# Designing a helical minibinder against a Caulobacter GreA/GreB domain

The chemical problem at this site was a surface that mixed arginines and an aspartate with exposed hydrophobic side chains. A binder had to cover the greasy parts without leaving nearby charges short of water or a partner. The target was a GreA/GreB C-terminal domain-containing protein from an unclassified Caulobacter.

Target sequence: MTERPPLHLAEADFDALSVLVGDHPSTDAPGPALLAEELARAKVVAEADLPVGAVRLGSEVAYFDSRSKMIRRVVLVPPAEADLTARRVSVLTPVGAALIGLSAGDAFCDDSGRELRVIEVVAPGALV

Starting binder: SQEDMTELYDAFIGLVARLQRDPRGARRLVDEFVERMARKLGRSPDEIRRRLREFTDDLVDERGLPREFARRLRELLRER

The predicted pose of the binder on its target:
Amino acid sequence: MTERPPLHLAEADFDALSVLVGDHPSTDAPGPALLAEELARAKVVAEADLPVGAVRLGSEVAYFDSRSKMIRRVVLVPPAEADLTARRVSVLTPVGAALIGLSAGDAFCDDSGRELRVIEVVAPGALV
Amino acid sequence: SQEDMTELYDAFIGLVARLQRDPRGARRLVDEFVERMARKLGRSPDEIRRRLREFTDDLVDERGLPREFARRLRELLRER
């Protein structure tokens, strides 16, 4: 078993992410390619059926990166909203794409053995 | 300490953003940054340079730093 389980995505998230990938097609860029792979095998579910605390567009995520051995905190945003000096990270970067759909305690592991482990997720504030 | 590395990383992002807007004098700006952070954190300049090369790779993956810019930045961060 070399593949991770399919990610669960709300339909609106699947649609938004699909548009973003389509607007930034790349055969050689690792972030868009990873996200396209995840979308191709994602389970699209009703909003109510999403795992609690899943990372979505707009989520604030604290994660541990095994390569740097540092904890980082970022907000995942569309490419147009990315800001290098702020904590706003495009979902189309390799890290952004890897974090989408994970929950606290989950990890993404790439082919080199680098692990990105989600520590905390703060959902977008839309539902409170 | 982790606090020192977080401070170095955050300050480095500021330097990188500056260099993306205006690359003039990049070698001098990088060298001055390395010396300042080495003094501030009590580390050798070579250790700072090594950590910044690692952070450059992180910025490609985390913030979308262009690969060509990252390659040039890594060259500026080689030991002197």
């Amino acid at each position: 078993m070399t593949e991770r389980p399919p990610l669960h995505l709300a339909e609106a998230d699947f649609d938004a992410l699909s548009v973003l990938v389509g607007d930034h097609p790349s055969t050689d860029a690792p972030g868009p390619a990873l996200l396209a792979e995840e979308l191709a095998r994602a389970k699209v579910v009703a909003e109510a059926d999403l795992p609690v605390g899943a990372v979505r567009l707009g989520s604030e995520v604290a994660y541990f990166d095994s390569r740097s051995k540092m904890i980082r905190r970022v907000v995942l945003v569309p490419p147009a909203e990315a800001d290098l000096t702020a904590r706003r990270v495009s979902v189309l970067t390799p890290v952004g794409a890897a974090l989408i759909g994970l929950s606290a305690g989950d990890a993404f592991c790439d082919d080199s053995g680098r692990e990105l482990r989600v520590i905390e997720v703060v959902a977008p504030g839309a539902l409170v | 300490s982790q606090e020192d590395m977080t401070e170095l990383y955050d300050a480095f992002i500021g330097l990188v953003a500056r260099l993306q807007r205006d690359p003039r004098g990049a070698r001098r700006l990088v060298d001055e940054f390395v010396e300042r952070m080495a003094r501030k954190l009590g580390r050798s300049p070579d250790e700072i340079r090594r950590r910044l090369r690692e952070f450059t790779d992180d910025l490609v993956d985390e913030r979308g730093l262009p690969r060509e810019f990252a390659r040039r930045l890594r060259e500026l961060l080689r030991e002197r």

Nobody measured binding; every structure and outcome here was computed.

Initially, binder helix 1 laid Met5, Tyr9, Ile13 and Val16 across target Met70, Arg72, Leu84 and Thr85. Helix 3 contributed Phe55, Asp58, Asp61, Glu62 and Arg63. Each trial made substitutions in the best binder so far, called the template, and was compared with it.

## Trial 1: p.Tyr9Phe/p.Glu54Gln

Computed binding went up, and this became the template. Without its hydroxyl, the ring at binder position 9 kept its contact with target Arg72 but left Met70. Position 54 had no stable contact either way, though removing its charge could have acted indirectly. The contacts did not explain the gain.

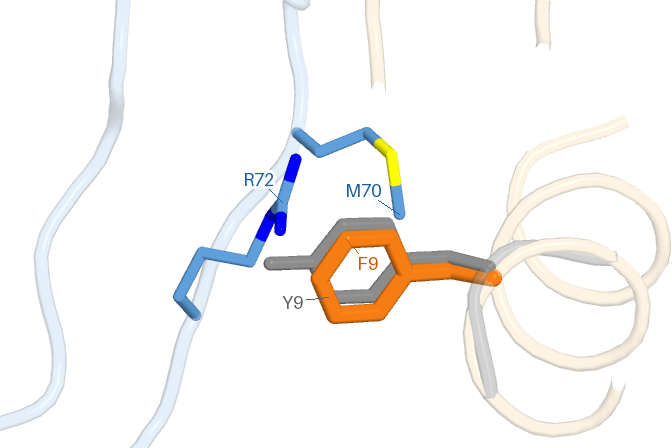
The p.Tyr9Phe substitution near target Met70 and Arg72, with the old side chain gray, the new one orange and target residues blue. These views use one predicted model apiece and draw its polar contacts as dashes; the description keeps to bonds found in a majority of the models.

## Trial 2: p.Phe55Leu/p.Leu59Arg/p.Arg63Phe

The model judged this variant far less likely to bind and could not place it reliably. Binder Phe55 had covered target Met70, while Arg63 had lain against Leu84 and Val89, hydrogen-bonding to the Leu84 backbone. Phenylalanine could not supply that bond, and Arg59 may have brought unwelcome charge near Leu84.

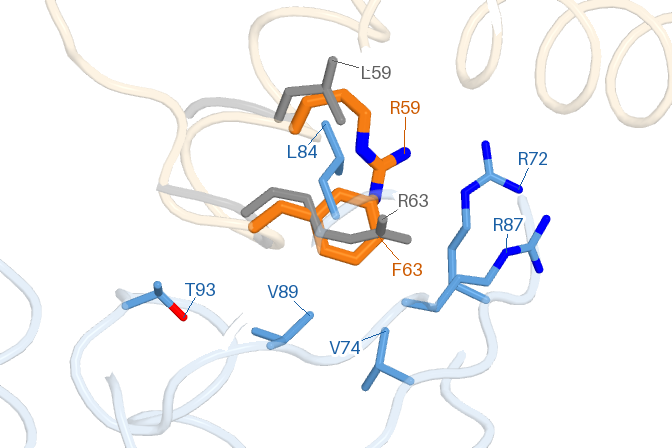
The p.Arg63Phe/p.Leu59Arg substitutions near target Leu84, Arg87 and Val89.

## Trial 3: p.Asp61Tyr/p.Arg63Met

Computed binding fell. Binder Asp61 had formed salt bridges to target Arg67 and Arg114 and a main-chain hydrogen bond with Val95; tyrosine merely rested against Pro94, Val95 and Arg114. Met63 touched target Leu84, Arg87 and Val89 without a hydrogen bond. Binder Asp58 and Glu62 picked up Arg114, apparently without compensating fully.

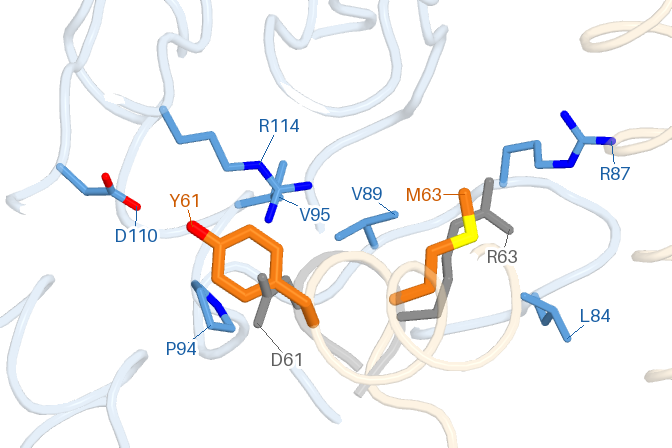
The p.Asp61Tyr/p.Arg63Met substitutions near target Leu84, Val95 and Arg114.

## Trial 4: p.Ile13Asn/p.Ala17Pro/p.Arg67Gly

Predicted binding dropped sharply, leaving no dependable pose. Asparagine put a polar group where binder Ile13 had covered target Leu84 and Thr85. Proline and glycine replaced peripheral residues, but may have destabilized helices 1 and 4.

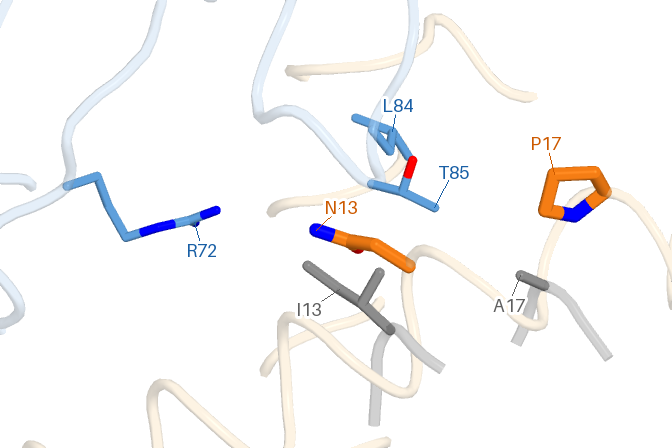
The p.Ile13Asn/p.Ala17Pro substitutions near target Leu84 and Thr85.

## Trial 5: p.Gln2Met/p.Leu59Tyr/p.Glu62Thr

By the model, binding became much less likely, and the placement was uncertain. Binder Glu62 had hydrogen-bonded to target Tyr63, paired with Arg72 and touched Val95. Short, neutral threonine probably could not substitute. Positions 2 and 59 had only grazed the target.

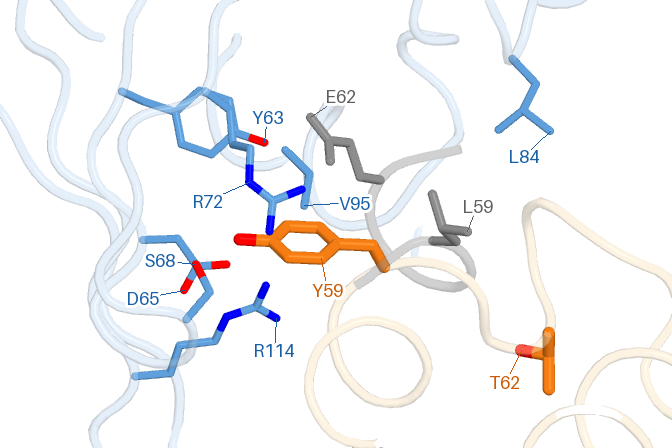
The p.Glu62Thr/p.Leu59Tyr substitutions, laid onto the template's pose, near target Tyr63, Arg72 and Leu84.

## Trial 6: p.Ile13Ser/p.Gln54Tyr

Computed binding went down. Binder Ser13 scarcely reached target Leu84 and Thr85, while position 54 still made no lasting contact. Lost hydrophobic coverage was the likelier cause.

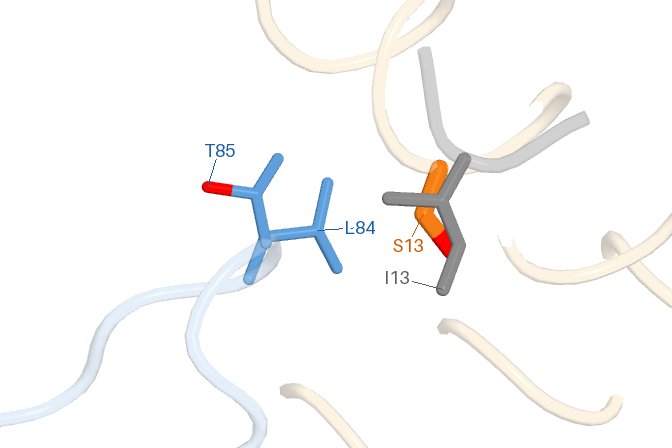
The p.Ile13Ser substitution beside target Leu84 and Thr85.

## Trial 7: p.Ile13Leu/p.Arg63Ile/p.Gly64Ser

This combination was less likely to bind, by the model. Binder Leu13 kept target Leu84 but lost Thr85, suggesting that shape mattered too. Ile63 met target Leu84, Val89 and Thr93 without arginine's hydrogen bond, and loop residue Ser64 skimmed Thr93 and Pro94. Binder Asp61 lost its main-chain bond to target Val95.

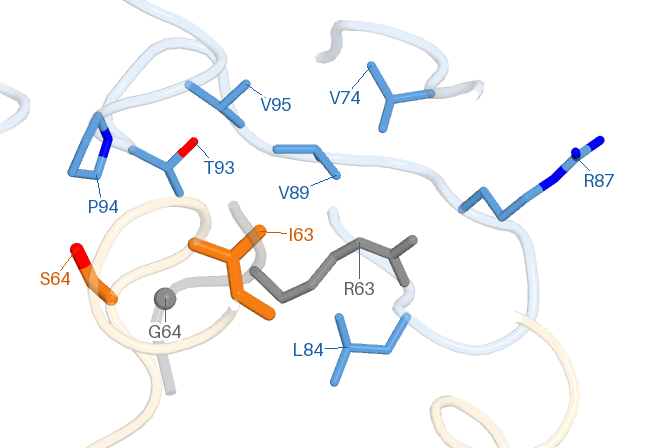
The p.Arg63Ile/p.Gly64Ser substitutions near target Leu84, Val89 and Thr93.

## Trial 8: p.Asp58Leu/p.Arg63Leu

Predicted binding declined. Binder Leu58 escaped the repulsion from target Asp65 but surrendered salt bridges to Arg67 and Arg72, probably a poor exchange. Leu63 made only nonpolar contacts, with target Leu84, Val89 and Val95. Binder Glu62 took over Asp61's bonds to target Val95 and Arg114, losing its own to Tyr63.

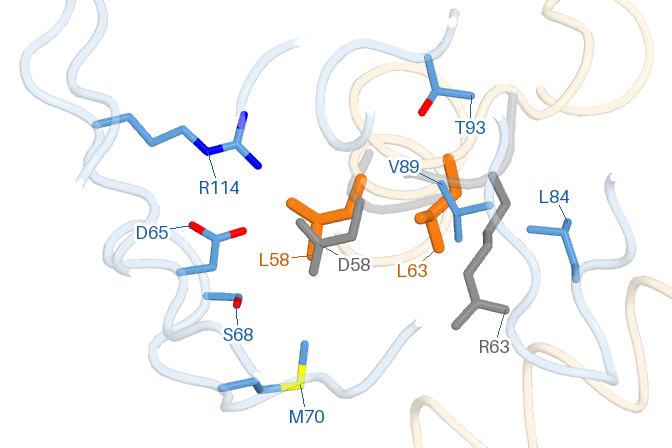
The p.Arg63Leu/p.Asp58Leu substitutions near target Asp65, Leu84 and Val89.

## Trial 9: p.Asp57Tyr/p.Asp61Tyr

Computed binding plunged, and no trustworthy complex emerged. Binder Asp61's salt bridges were sacrificed again, along with Asp57, which had brushed target Arg67. Two aromatic rings presumably suited this positive patch less than two carboxylates.

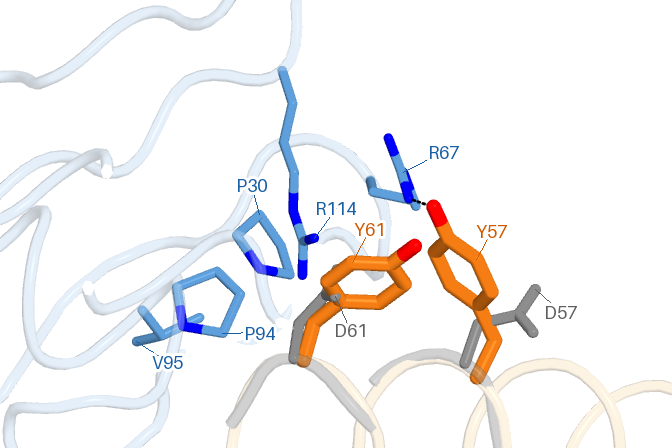
The p.Asp61Tyr/p.Asp57Tyr substitutions near target Arg67 and Arg114.

## Trial 10: p.Gln20Thr/p.Glu62Arg

The model rated binding far less likely and settled on no clear pose. Binder Gln20 had been marginal, near target Leu84. The charge reversal at position 62 was the stronger suspect, since it replaced the partner of target Arg72 with a like charge.

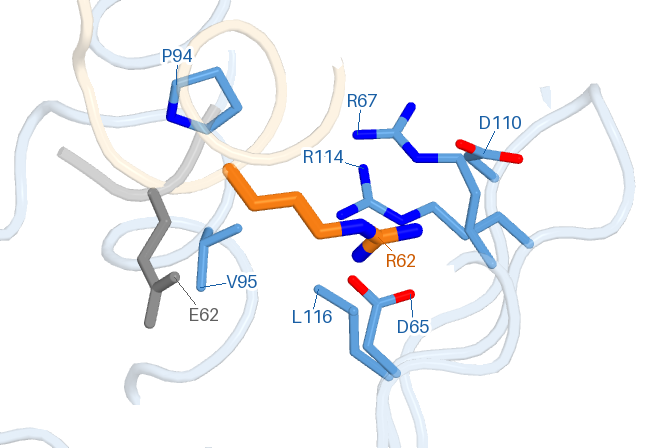
The p.Glu62Arg substitution, laid onto the template's pose, near target Asp65, Arg67 and Arg114.

## Trial 11: p.Ala17Gln/p.Asp61Leu/p.Gly64Ile

A steep fall in computed binding followed, with the binder's position unresolved. Leu61 could not pair with target Arg67 or Arg114. Branched isoleucine may also have strained the binder's loop at position 64, while Ala17 had been only a fringe contact.

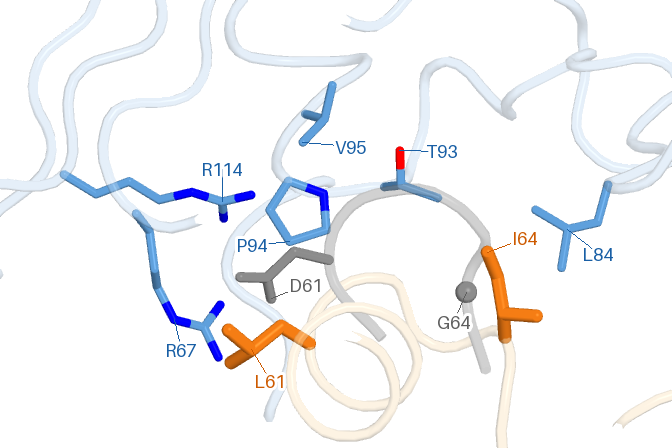
The p.Asp61Leu/p.Gly64Ile substitutions near target Arg67, Thr93 and Arg114.

## Trial 12: p.Gln2Val/p.Gly64His

Computed binding held about level, so the template stayed. Binder Val2 gained target Met70 and Ile71, His64 reached Asp83 and Leu84, Thr6 hydrogen-bonded to the Ile71 backbone, and Leu59 met Leu84. Meanwhile, binder Asp58 lost target Arg72, and Asp61 lost Val95 and Arg114. Gains and losses seemingly cancelled.

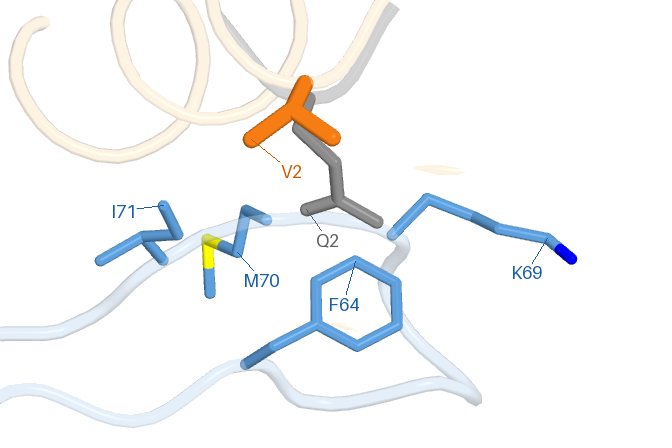
The p.Gln2Val substitution near target Met70 and Ile71, with the old binder laid onto the new pose.

## Trial 13: p.Gln54Arg/p.Glu62Gln

This variant was much less likely to bind, according to the model, which found no convincing placement. Glutamine kept binder Glu62's size but could not form its salt bridge to target Arg72. That pointed to charge, although Arg54, at a position away from the contacts, also made the binder more positive.

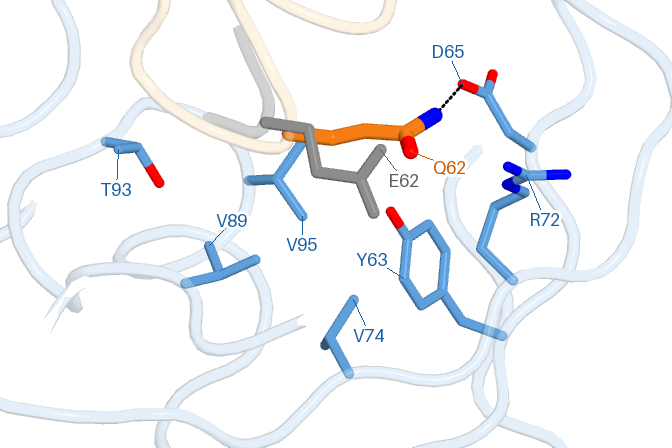
The p.Glu62Gln substitution near target Tyr63, Arg72 and Val95.

## Trial 14: p.Thr6Ala/p.Leu41Phe/p.Arg63Ser

Computed binding rose greatly, and all three substitutions entered the template. Binder Ser63 gave up arginine's contacts with target Leu84 and Val89 and hydrogen-bonded to Arg87. That target arginine also gained contact with binder Phe9 and a salt bridge to Glu62. Removing a long, positive neighbor plausibly let it join the interface. Ala6 still only grazed target Met70, and Phe41 in helix 2 stayed clear of the target, but neither could be excluded as a contributor.

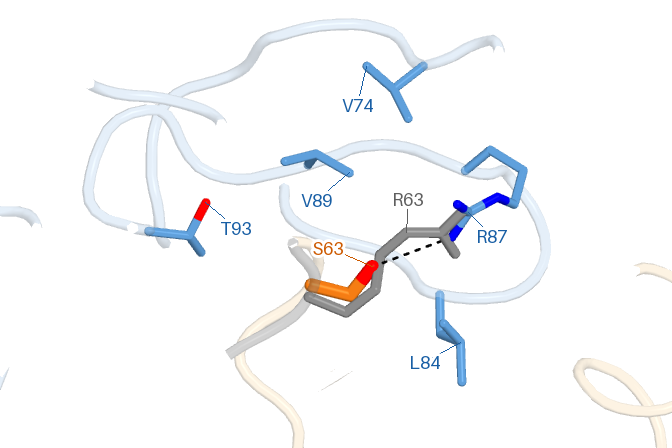
The p.Arg63Ser substitution near target Leu84, Arg87 and Val89.

## Trial 15: p.Gln2Tyr/p.Asp58Gln/p.Ser63Asn

Predicted binding fell heavily, with no reliable pose. Binder Gln58 lacked the charge to pair with target Arg67 and Arg72, and the larger Asn63 may have disturbed the bond to Arg87. Gln2 had merely skimmed target Lys69.

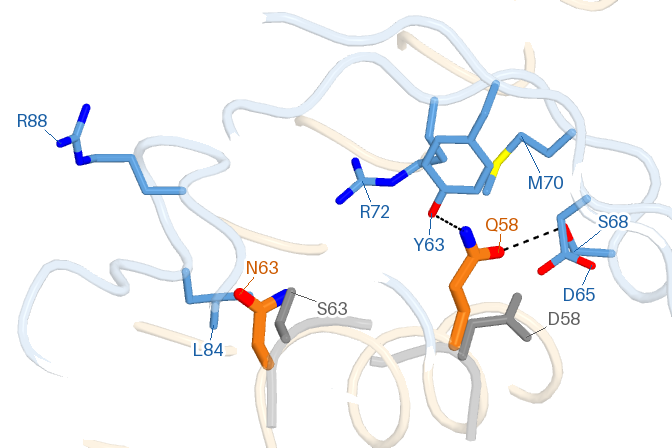
The p.Asp58Gln/p.Ser63Asn substitutions near target Asp65, Arg72 and Leu84.

## Trial 16: p.Phe9Gln/p.Asp57Gln/p.Glu62Trp

By the model, the chance of binding shrank greatly. Binder Gln9 traded the ring's contacts with target Met70, Arg72 and Arg87 for a hydrogen bond to Arg87, and Gln57 leaned on Arg67. Trp62 kept a hydrogen bond to target Tyr63 and made broad contact, but lost the Arg87 salt bridge. Binder Ile13, Val16 and Phe55 lost target Thr85, Leu84 and Met70, respectively, suggesting that the helices had been displaced.

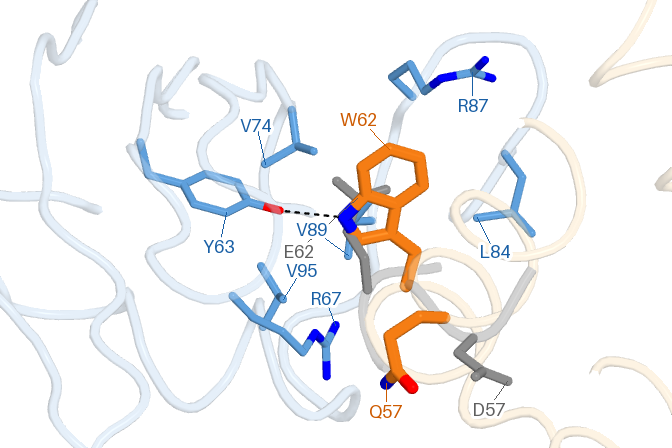
The p.Glu62Trp/p.Asp57Gln substitutions near target Tyr63, Arg67 and Arg87.

## Trial 17: p.Phe9Tyr/p.Phe55Glu

Computed binding decreased. Binder Tyr9 retained only target Arg72, while Glu55 abandoned Met70 and hardly reached Arg72. Binder Ser63 lost its bond to target Arg87, and Glu62 left Val89. New contacts, including binder Met5 with target Met70, apparently did not make up the difference.

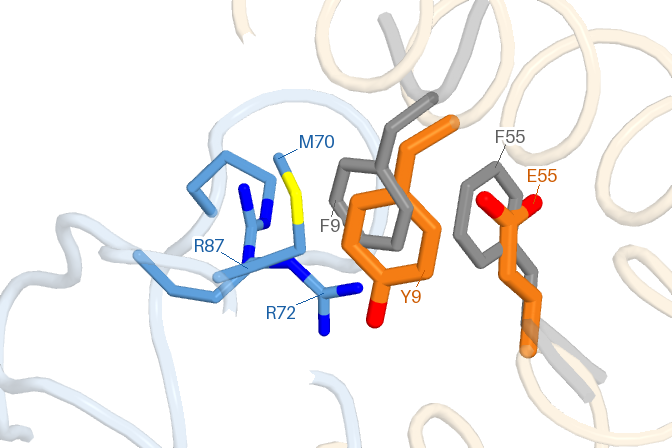
The p.Phe9Tyr/p.Phe55Glu substitutions near target Met70, Arg72 and Arg87.

## The resulting binder

The best design came from trial 14 and carried p.Thr6Ala/p.Tyr9Phe/p.Leu41Phe/p.Glu54Gln/p.Arg63Ser. It had a confidently modelled interface and was predicted to be far more likely to bind than the start.

Final binder: SQEDMAELFDAFIGLVARLQRDPRGARRLVDEFVERMARKFGRSPDEIRRRLRQFTDDLVDESGLPREFARRLRELLRER

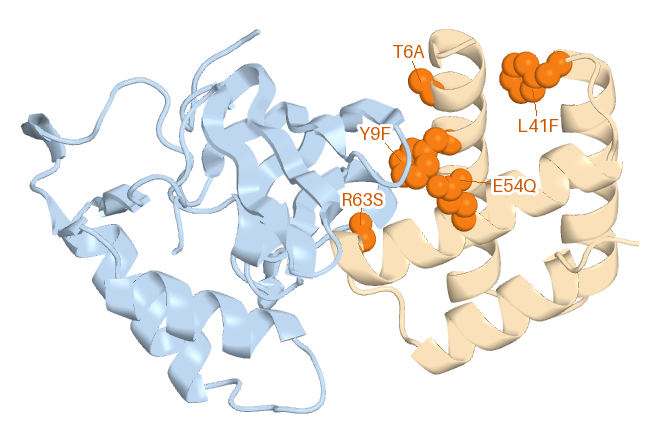
The final complex, with the target pale blue, the binder pale orange and side chains that differ from the start as orange spheres.

## What the predictions favored

Substitutions always came in groups, so these preferences were inferences. On helix 3, the predictions favored carboxylates facing the target's arginines: binder Asp58 for Arg67 and Arg72, Asp61 for Arg67 and Arg114, and Glu62 for Arg87 and the nearby Tyr63 hydroxyl. Beside them, a small serine at binder position 63 suited target Arg87.

Hydrophobic coverage came from binder Phe9 and Phe55 around target Met70, and from Ile13 and Val16 around Leu84 and Thr85. Variants fared worse in the model when they neutralized or reversed one of the three acids, put a hydrophobic side chain at position 63, or placed polar residues at 9, 13 or 55, even when they gained other contacts.